The binder covered a largely helical surface of an Rrf2 family transcriptional regulator from Ignavibacteriota, where leucine, isoleucine and aromatic side chains lay beside several charged ones. All structures and binding effects described here were computed rather than measured, and may be mistaken.

Target sequence: MRVLSNACEYAIRALVYIVASKGDRDYLPVRHIADQLDISSHFLAKIVQLLAAEGILNSYRGPNGGVNLARSPENITLMEVVSAVDGEGLFHDCFIGLPECGEQNPCPLHKWWKQVRKEISGTLSKATLADLNSGAIDRFNLLNH

Starting binder, a two-helix minibinder of 65 residues: SSKEEALKEIEEKPEKVTKAIKKSLNAFKNNFSLEALIDFIREFRKQLKKFKKFVKKFIKKLKKS

Modelled complex:
């Protein structure tokens, strides 16, 4: 079960870096972002595909290609990023993994897991990429030197 | 001892997991920084992994009795 996976963590870090790099060029190469995050270009490319499929990134091929934001940072919630990378399982899956578990046939952990999921999704739905920028951008600029 | 008593015990353990998760989530709520978010994500995965191990061991004990 993927819930707030390593890929999701790096997706958020990549998006914050993209926001922090605004204004210098139309696109950032995937390899450049991967180097800054110290991960493989292959791993990041898979994350980019997921984010592009959900309209969070534009992805451009060719020698001058790369990625940019498809929407303003104020319009991209953290919950959208999590859902694009990890899927919808955080909202629907039983903690134990019983497919019949739900409101009609609750397992002993159903009510607890429902409350945990609701609190996390509520918080992440209220937070945007723009909210993260206020705290992190200067540190990313310093680390790039 | 019964399956009902064993299930009660498993229902009582979630409070500790919830408290740890809420602590890190509240730290993120109070400071919307990348660092606080990453700390929450890592703490959440840690707590879920520990709790799933507990649940798996507990179910195995019930099957042996």
């Amino acid at each position: 079960m993927r819930v707030l996976s390593n890929a999701c963590e790096y997706a958020i870090r990549a998006l914050v870096y993209i926001v922090a790099s605004k204004g210098d060029r139309d696109y950032l190469p995937v390899r450049h972002i991967a180097d800054q995050l110290d991960i493989s270009s292959h791993f990041l490319a898979k994350i980019v595909q997921l984010l592009a499929a959900e309209g969070i990134l534009n992805s451009y091929r060719g020698p001058n290609g790369g990625v940019n934001l498809a929407r303003s940072p104020e319009n991209i919630t953290l919950m959208e990023v999590v859902s694009a990378v990890d899927g919808e399982g955080l909202f629907h899956d039983c903690f134990i993994g019983l497919p019949e578990c739900g409101e009609q046939n609750p397992c002993p952990l159903h009510k607890w897991w429902k409350q945990v999921r609701k609190e996390i999704s509520g918080t992440l739905s209220k937070a945007t990429l723009a909210d993260l920028n206020s705290g992190a951008i200067d540190r990313f600029n310093l680390l790039n030197h | 001892s019964s399956k009902e008593e064993a299930l009660k015990e498993i229902e009582e353990k979630p409070e500790k997991v919830t408290k740890a998760i809420k602590k890190s989530l509240n730290a993120f709520k109070n400071n919307f920084s990348l660092e606080a978010l990453i700390d929450f994500i890592r703490e959440f995965r840690k707590q879920l992994k520990k709790f799933k191990k507990f649940v798996k061991k507990f179910i195995k004990k019930l099957k042996k009795s």

Every mutation was made in the binder, and the residues a binder side chain touched were always the target's. Each mutant was built from, and compared with, the best design so far.

The first mutant had isoleucine in place of Glu11, a first-helix residue without lasting target contact. It was predicted to bind about as well as the starting design. Isoleucine found no partner either.

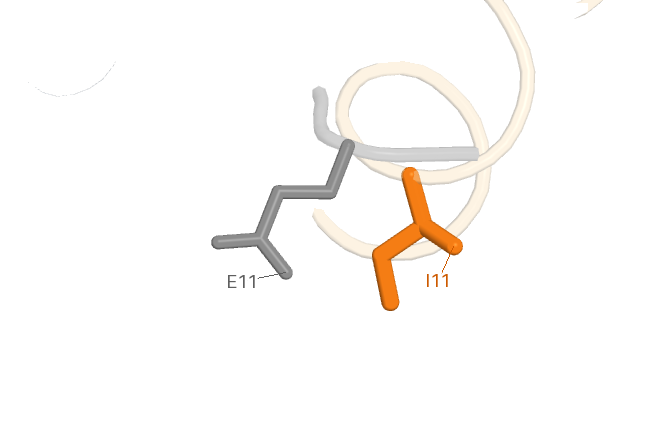
Isoleucine (orange) is shown in place of Glu11 (gray), with no target residue (otherwise blue) near enough to draw. In every panel, a dashed line is a polar contact in that particular model; a bond that most other predictions lack is treated as absent in the text.

The second combined phenylalanine in place of Ile10, methionine in place of Val17 and alanine in place of Lys29. Ile10 had lacked a partner, Val17 had touched Trp112, and Lys29 had met Thr123 and formed a salt bridge with Glu119. Predicted binding hardly changed. Phenylalanine reached Pro108 and Leu109 while the other two positions lost most of their contact, so gains and losses may have cancelled.

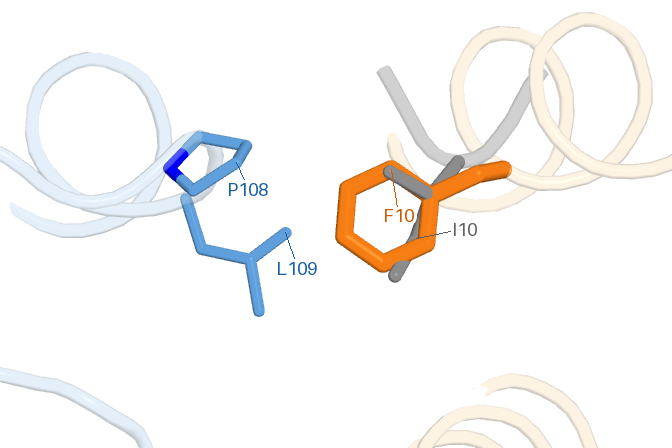
Phenylalanine in place of Ile10 appears with target Pro108 and Leu109.

Glutamine in place of Ile38, which had rested against Glu9 and Arg13 from the second helix, was predicted to bind similarly. It only grazed them, suggesting that this packing contributed little.

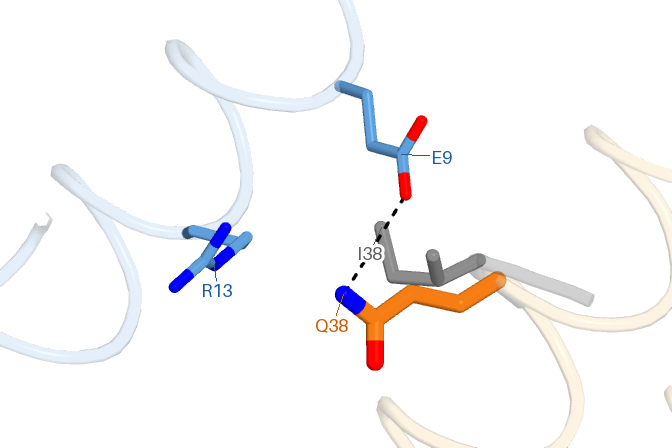
Glutamine in place of Ile38 appears with target Glu9 and Arg13.

Alanine in place of Val17, a neighbor of target Trp112, left the prediction about level. Alanine scarcely reached the ring, so that contact seemed dispensable.

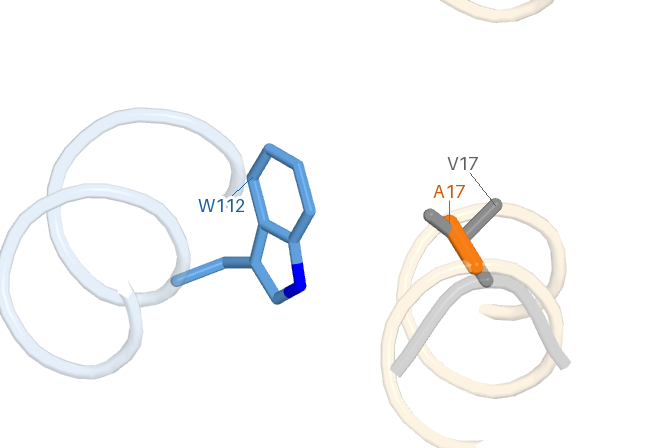
Alanine in place of Val17 appears with target Trp112.

Next came isoleucine in place of Leu34, which had touched Arg13 and Val16 from the start of the second helix. This mutant was predicted to bind about equally well, and the isomer kept both contacts.

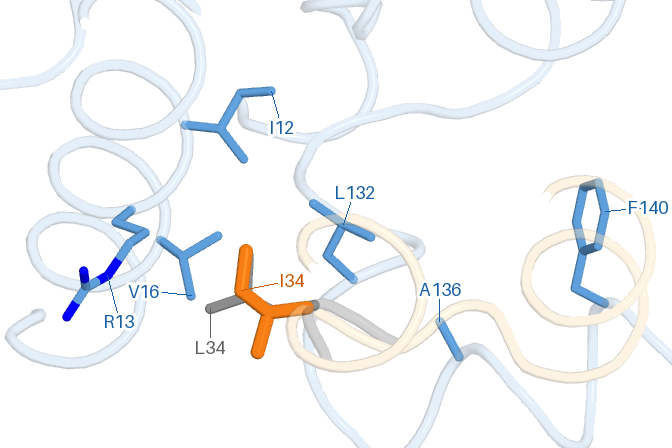
Isoleucine in place of Leu34 appears with target Arg13 and Val16.

Tryptophan in place of Phe44 enlarged a second-helix ring that had sat among target Val3, Leu4, Trp113 and Ile120. The mutant was predicted to bind worse. Tryptophan lost Val3 while keeping the others, and its bulkier ring probably fitted this hydrophobic pocket less well.

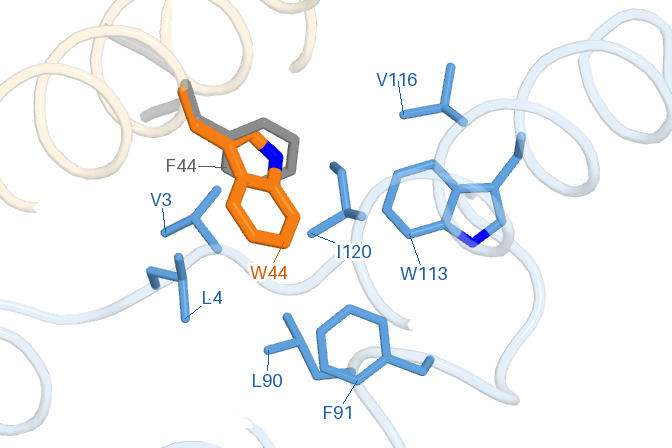
Tryptophan in place of Phe44 appears with target Val3, Leu4, Trp113 and Ile120.

With glutamine in place of Leu34, the residue against target Arg13 and Val16, predicted binding stayed much the same. Glutamine touched both, so the position apparently accepted polar as well as hydrophobic side chains.

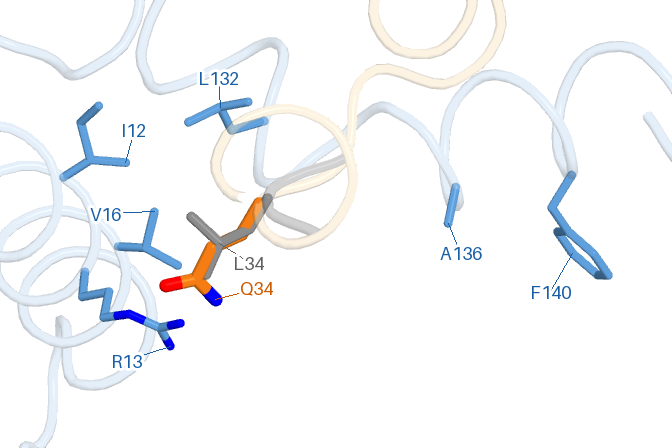
Glutamine in place of Leu34 appears with target Arg13 and Val16.

Around the binder's loop, one mutant carried tryptophan in place of Phe28, methionine in place of Phe32 and isoleucine in place of Leu34. Phe28 had touched Leu78, Thr123, Ala127 and Leu132; Phe32 had met Ala127 and Asp131; Leu34 had met Arg13 and Val16. It was predicted to bind comparably. Tryptophan added Leu124, but methionine kept only Asp131 and isoleucine only Val16, perhaps an even trade.

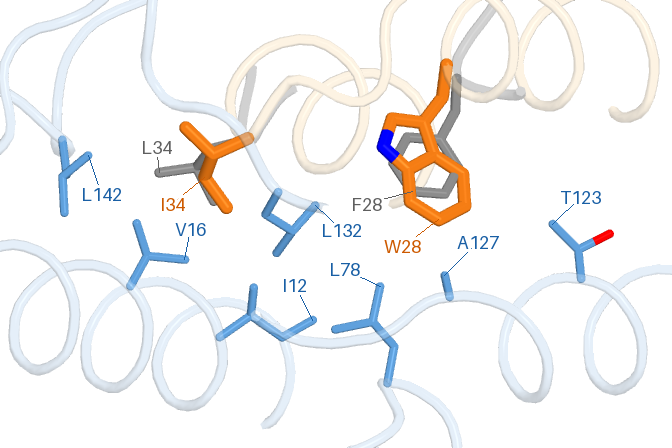
Tryptophan in place of Phe28 and isoleucine in place of Leu34 appear with target Val16, Leu78 and Thr123.

Aspartate in place of Glu35, a second-helix residue with no regular partner, made little difference to predicted binding. It formed a salt bridge with Arg139, but such pairs often barely repay the cost of shedding water.

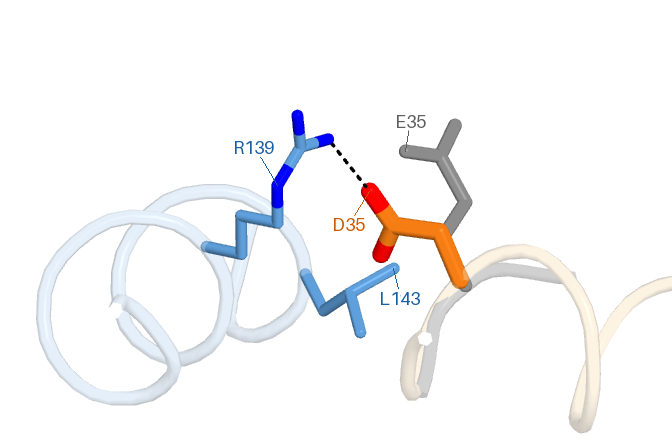
Aspartate in place of Glu35 appears with target Arg139 and Leu143.

Methionine in place of Leu25, which had lain against Glu119, Ile120 and Thr123 from the first helix, was predicted to bind about as well. Similarly large and hydrophobic, it preserved those contacts.

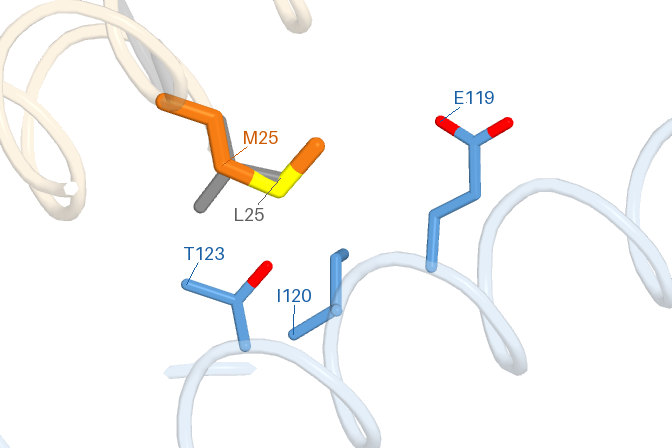
Methionine in place of Leu25 appears with target Glu119, Ile120 and Thr123.

Another mutant had asparagine in place of Leu7, alanine in place of Leu25 and histidine in place of Lys52. Leu7 had made no lasting contact, Leu25 had touched Glu119, Ile120 and Thr123, and Lys52 had touched Phe95. It was predicted to bind worse. Asparagine stayed free and histidine added Met1, but alanine lost Ile120 and only brushed its other partners. That lost packing was a plausible cause, though it was not tested alone.

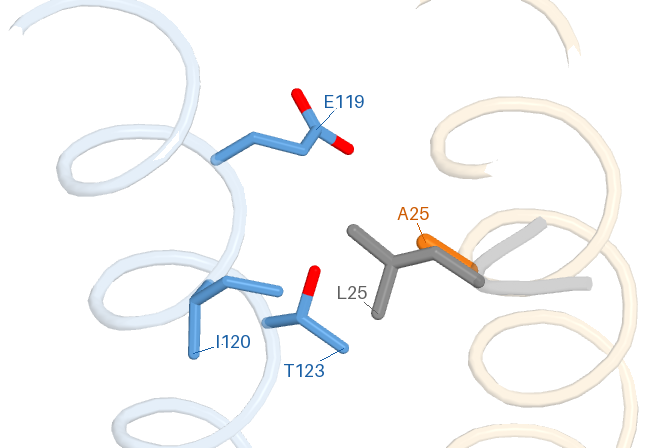
Alanine in place of Leu25 appears with target Glu119, Ile120 and Thr123.

Aspartate in place of Glu11, aspartate in place of Leu25 and leucine in place of Lys52 came together, altering a free position and the same two contact sites. The combination was predicted to bind worse. Asp11 grazed Pro108 and Leu52 kept Phe95. Asp25 hydrogen-bonded to Thr123, but lost Ile120 and brought negative charge near Glu119. Although the mutations were not separated, this again suggested that position 25 needed a sizeable hydrophobic side chain.

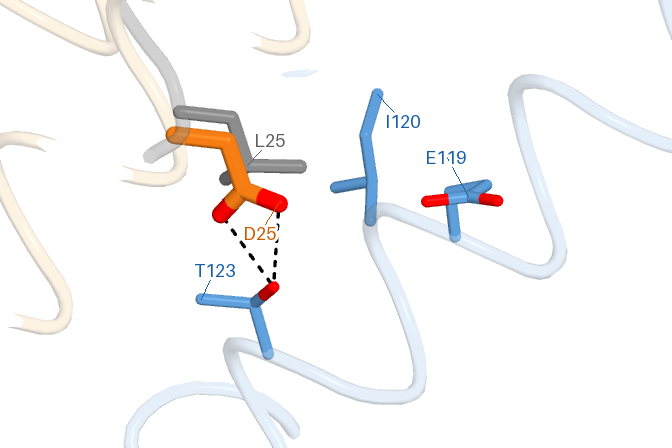
Aspartate in place of Leu25 appears with target Glu119, Ile120 and Thr123.

Valine in place of Phe51 shrank a second-helix residue that had touched Phe95, Leu109 and Trp112. Predicted binding held about steady. Valine lost Leu109, but its contacts with the two aromatic rings may have sufficed.

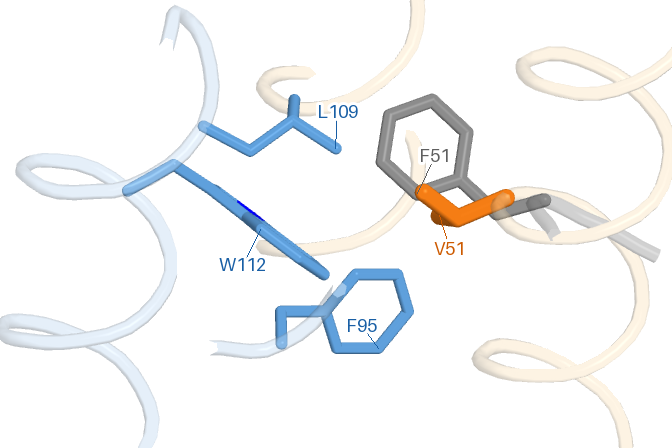
Valine in place of Phe51 appears with target Phe95, Leu109 and Trp112.

Phenylalanine in place of Lys52, which had leaned on Phe95, was predicted to bind much as before. The ring met the same partner, apparently offering no more than lysine's hydrocarbon stem.

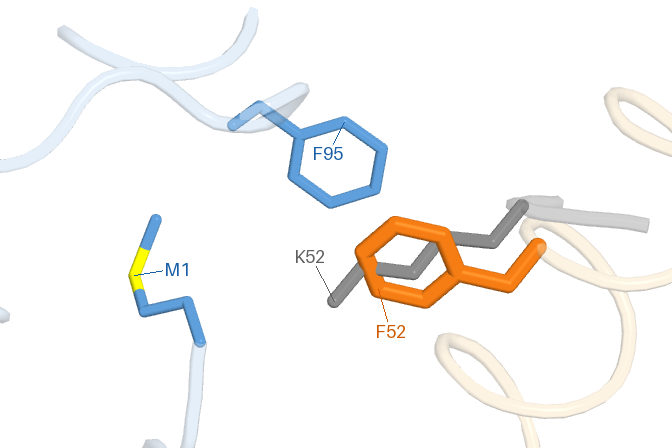
Phenylalanine in place of Lys52 appears with target Met1 and Phe95.

The next mutant joined arginine in place of Leu7, aspartate in place of Glu35 and tyrosine in place of Phe51. Only Phe51 had made regular contacts, with Phe95, Leu109 and Trp112. The prediction scarcely moved. Tyrosine kept those partners, while arginine reached Pro108 and aspartate paired with Arg139, to no evident benefit.

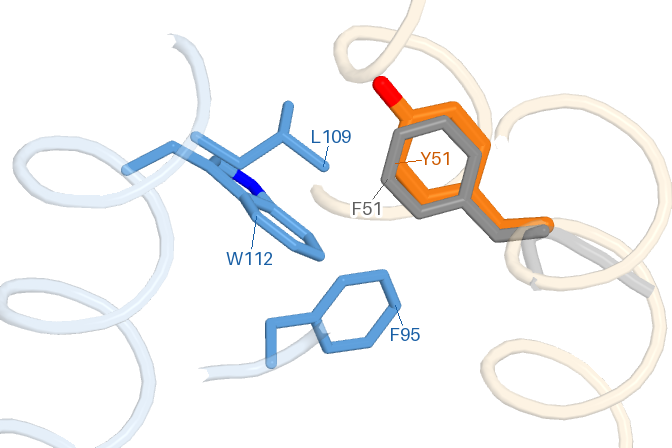
Tyrosine in place of Phe51 appears with target Phe95, Leu109 and Trp112.

Lysine in place of Pro14 changed a first-helix residue that had touched Trp112 and hydrogen-bonded to it through the backbone. This mutant was predicted to bind better and became the best design so far. Lysine lay against Trp112 without the hydrogen bond, and binder Val55 gained Ile96 and Leu109. Those gains had also appeared in neutral mutants, so the contacts did not explain the result. Removing a rigid proline may have let the helix settle more favorably.

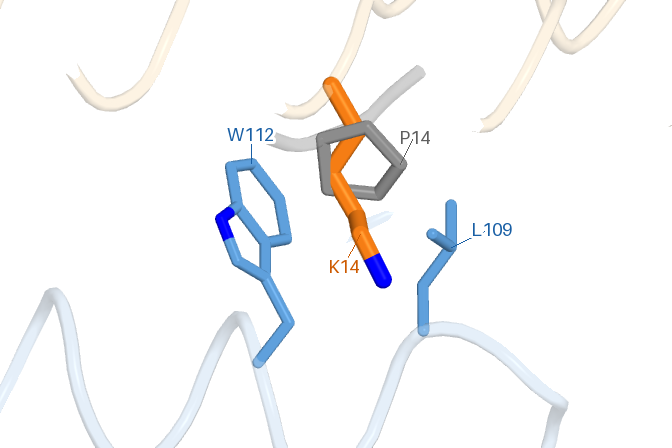
Lysine in place of Pro14 appears with target Leu109 and Trp112.

Onto the Lys14 design went tyrosine in place of Lys22, lysine in place of Asn30 and phenylalanine in place of Leu48. In that design Lys22 had only grazed Glu119, Asn30 had lacked a partner, and Leu48 had touched Phe95 and Trp113. The mutant was predicted to bind better, and all three mutations were carried forward. Tyrosine rested on Glu119, Lys30 stayed free, phenylalanine added Val3, and binder Lys52 and Ile59 reached Ile96. Fuller packing probably helped, though no single mutation could be credited.

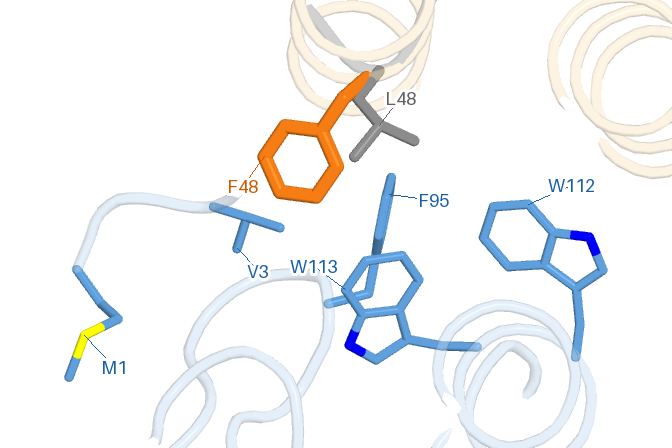
Phenylalanine in place of Leu48 appears with target Val3, Phe95 and Trp113.

Arginine in place of Lys29, which had paired with Glu119 and touched Thr123, was predicted to bind about as well as the best design so far. It kept those contacts and added hydrogen bonds to Thr123 and the Glu119 backbone, which may simply have replaced bonds to water.

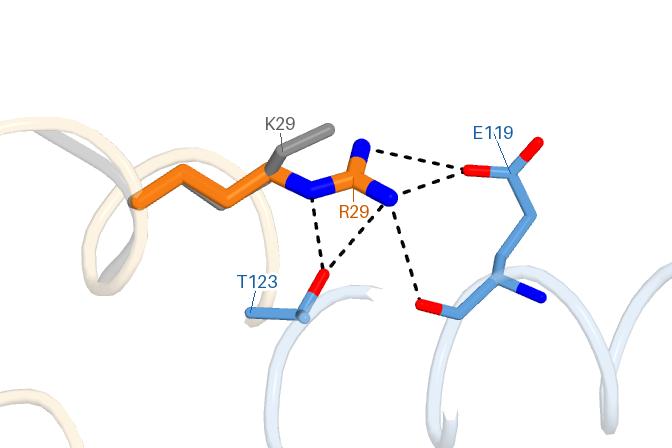
Arginine in place of Lys29 appears with target Glu119 and Thr123.

A further mutant had methionine in place of Asn31, isoleucine in place of Leu37 and tyrosine in place of Phe40. Asn31, in the loop, had been free; on the second helix, Leu37 had touched Ile12, Leu78 and Leu132, and Phe40 had met Leu4 and Ile120. It was predicted to bind far worse. Methionine found no partner, isoleucine lost Leu132, and both tyrosine and binder Leu25 lost Ile120. Altered branching, a hydroxyl in hydrophobic surroundings, or both may have disrupted the packing, but the mutations were not tested separately.

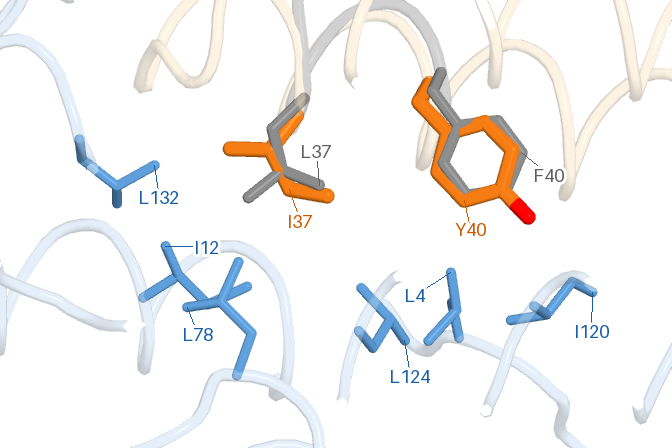
Isoleucine in place of Leu37 and tyrosine in place of Phe40 appear with target Leu4, Ile12, Ile120 and Leu132.

The best design overall carried lysine in place of Pro14, tyrosine in place of Lys22, lysine in place of Asn30 and phenylalanine in place of Leu48. It was predicted to bind far better than the start, with a confidently modelled interface.

Final sequence: SSKEEALKEIEEKKEKVTKAIYKSLNAFKKNFSLEALIDFIREFRKQFKKFKKFVKKFIKKLKKS

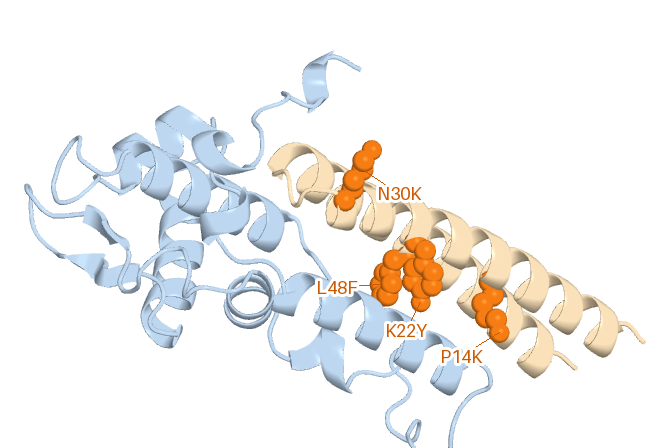
The final complex shows the target in pale blue, the binder in pale orange and the mutated side chains as orange spheres.

The predictions favored a closely fitted hydrophobic face, with binder positions 25, 28, 37, 40, 44 and 48 covering the target from Leu78 and Leu132, across Ile120 and Leu4, to Trp113 and Phe95. They favored leucine or methionine at 25, an aromatic ring at 28, and phenylalanine over tryptophan at 44. On the evidence of combined mutations, Leu37 and Phe40 were best kept, and Tyr22, Lys30 and Phe48 best adopted together. Lysine was preferred to proline at 14, beside target Trp112.

Binder positions 17, 34, 38, 51 and 52 tolerated change, while extra polar contacts from 29 or 35 brought no clear predicted gain. The changes to avoid were extra bulk at 44 and combinations that gave up packing on target Ile120, such as those with a small or acidic residue at 25, or with isoleucine at 37 and tyrosine at 40.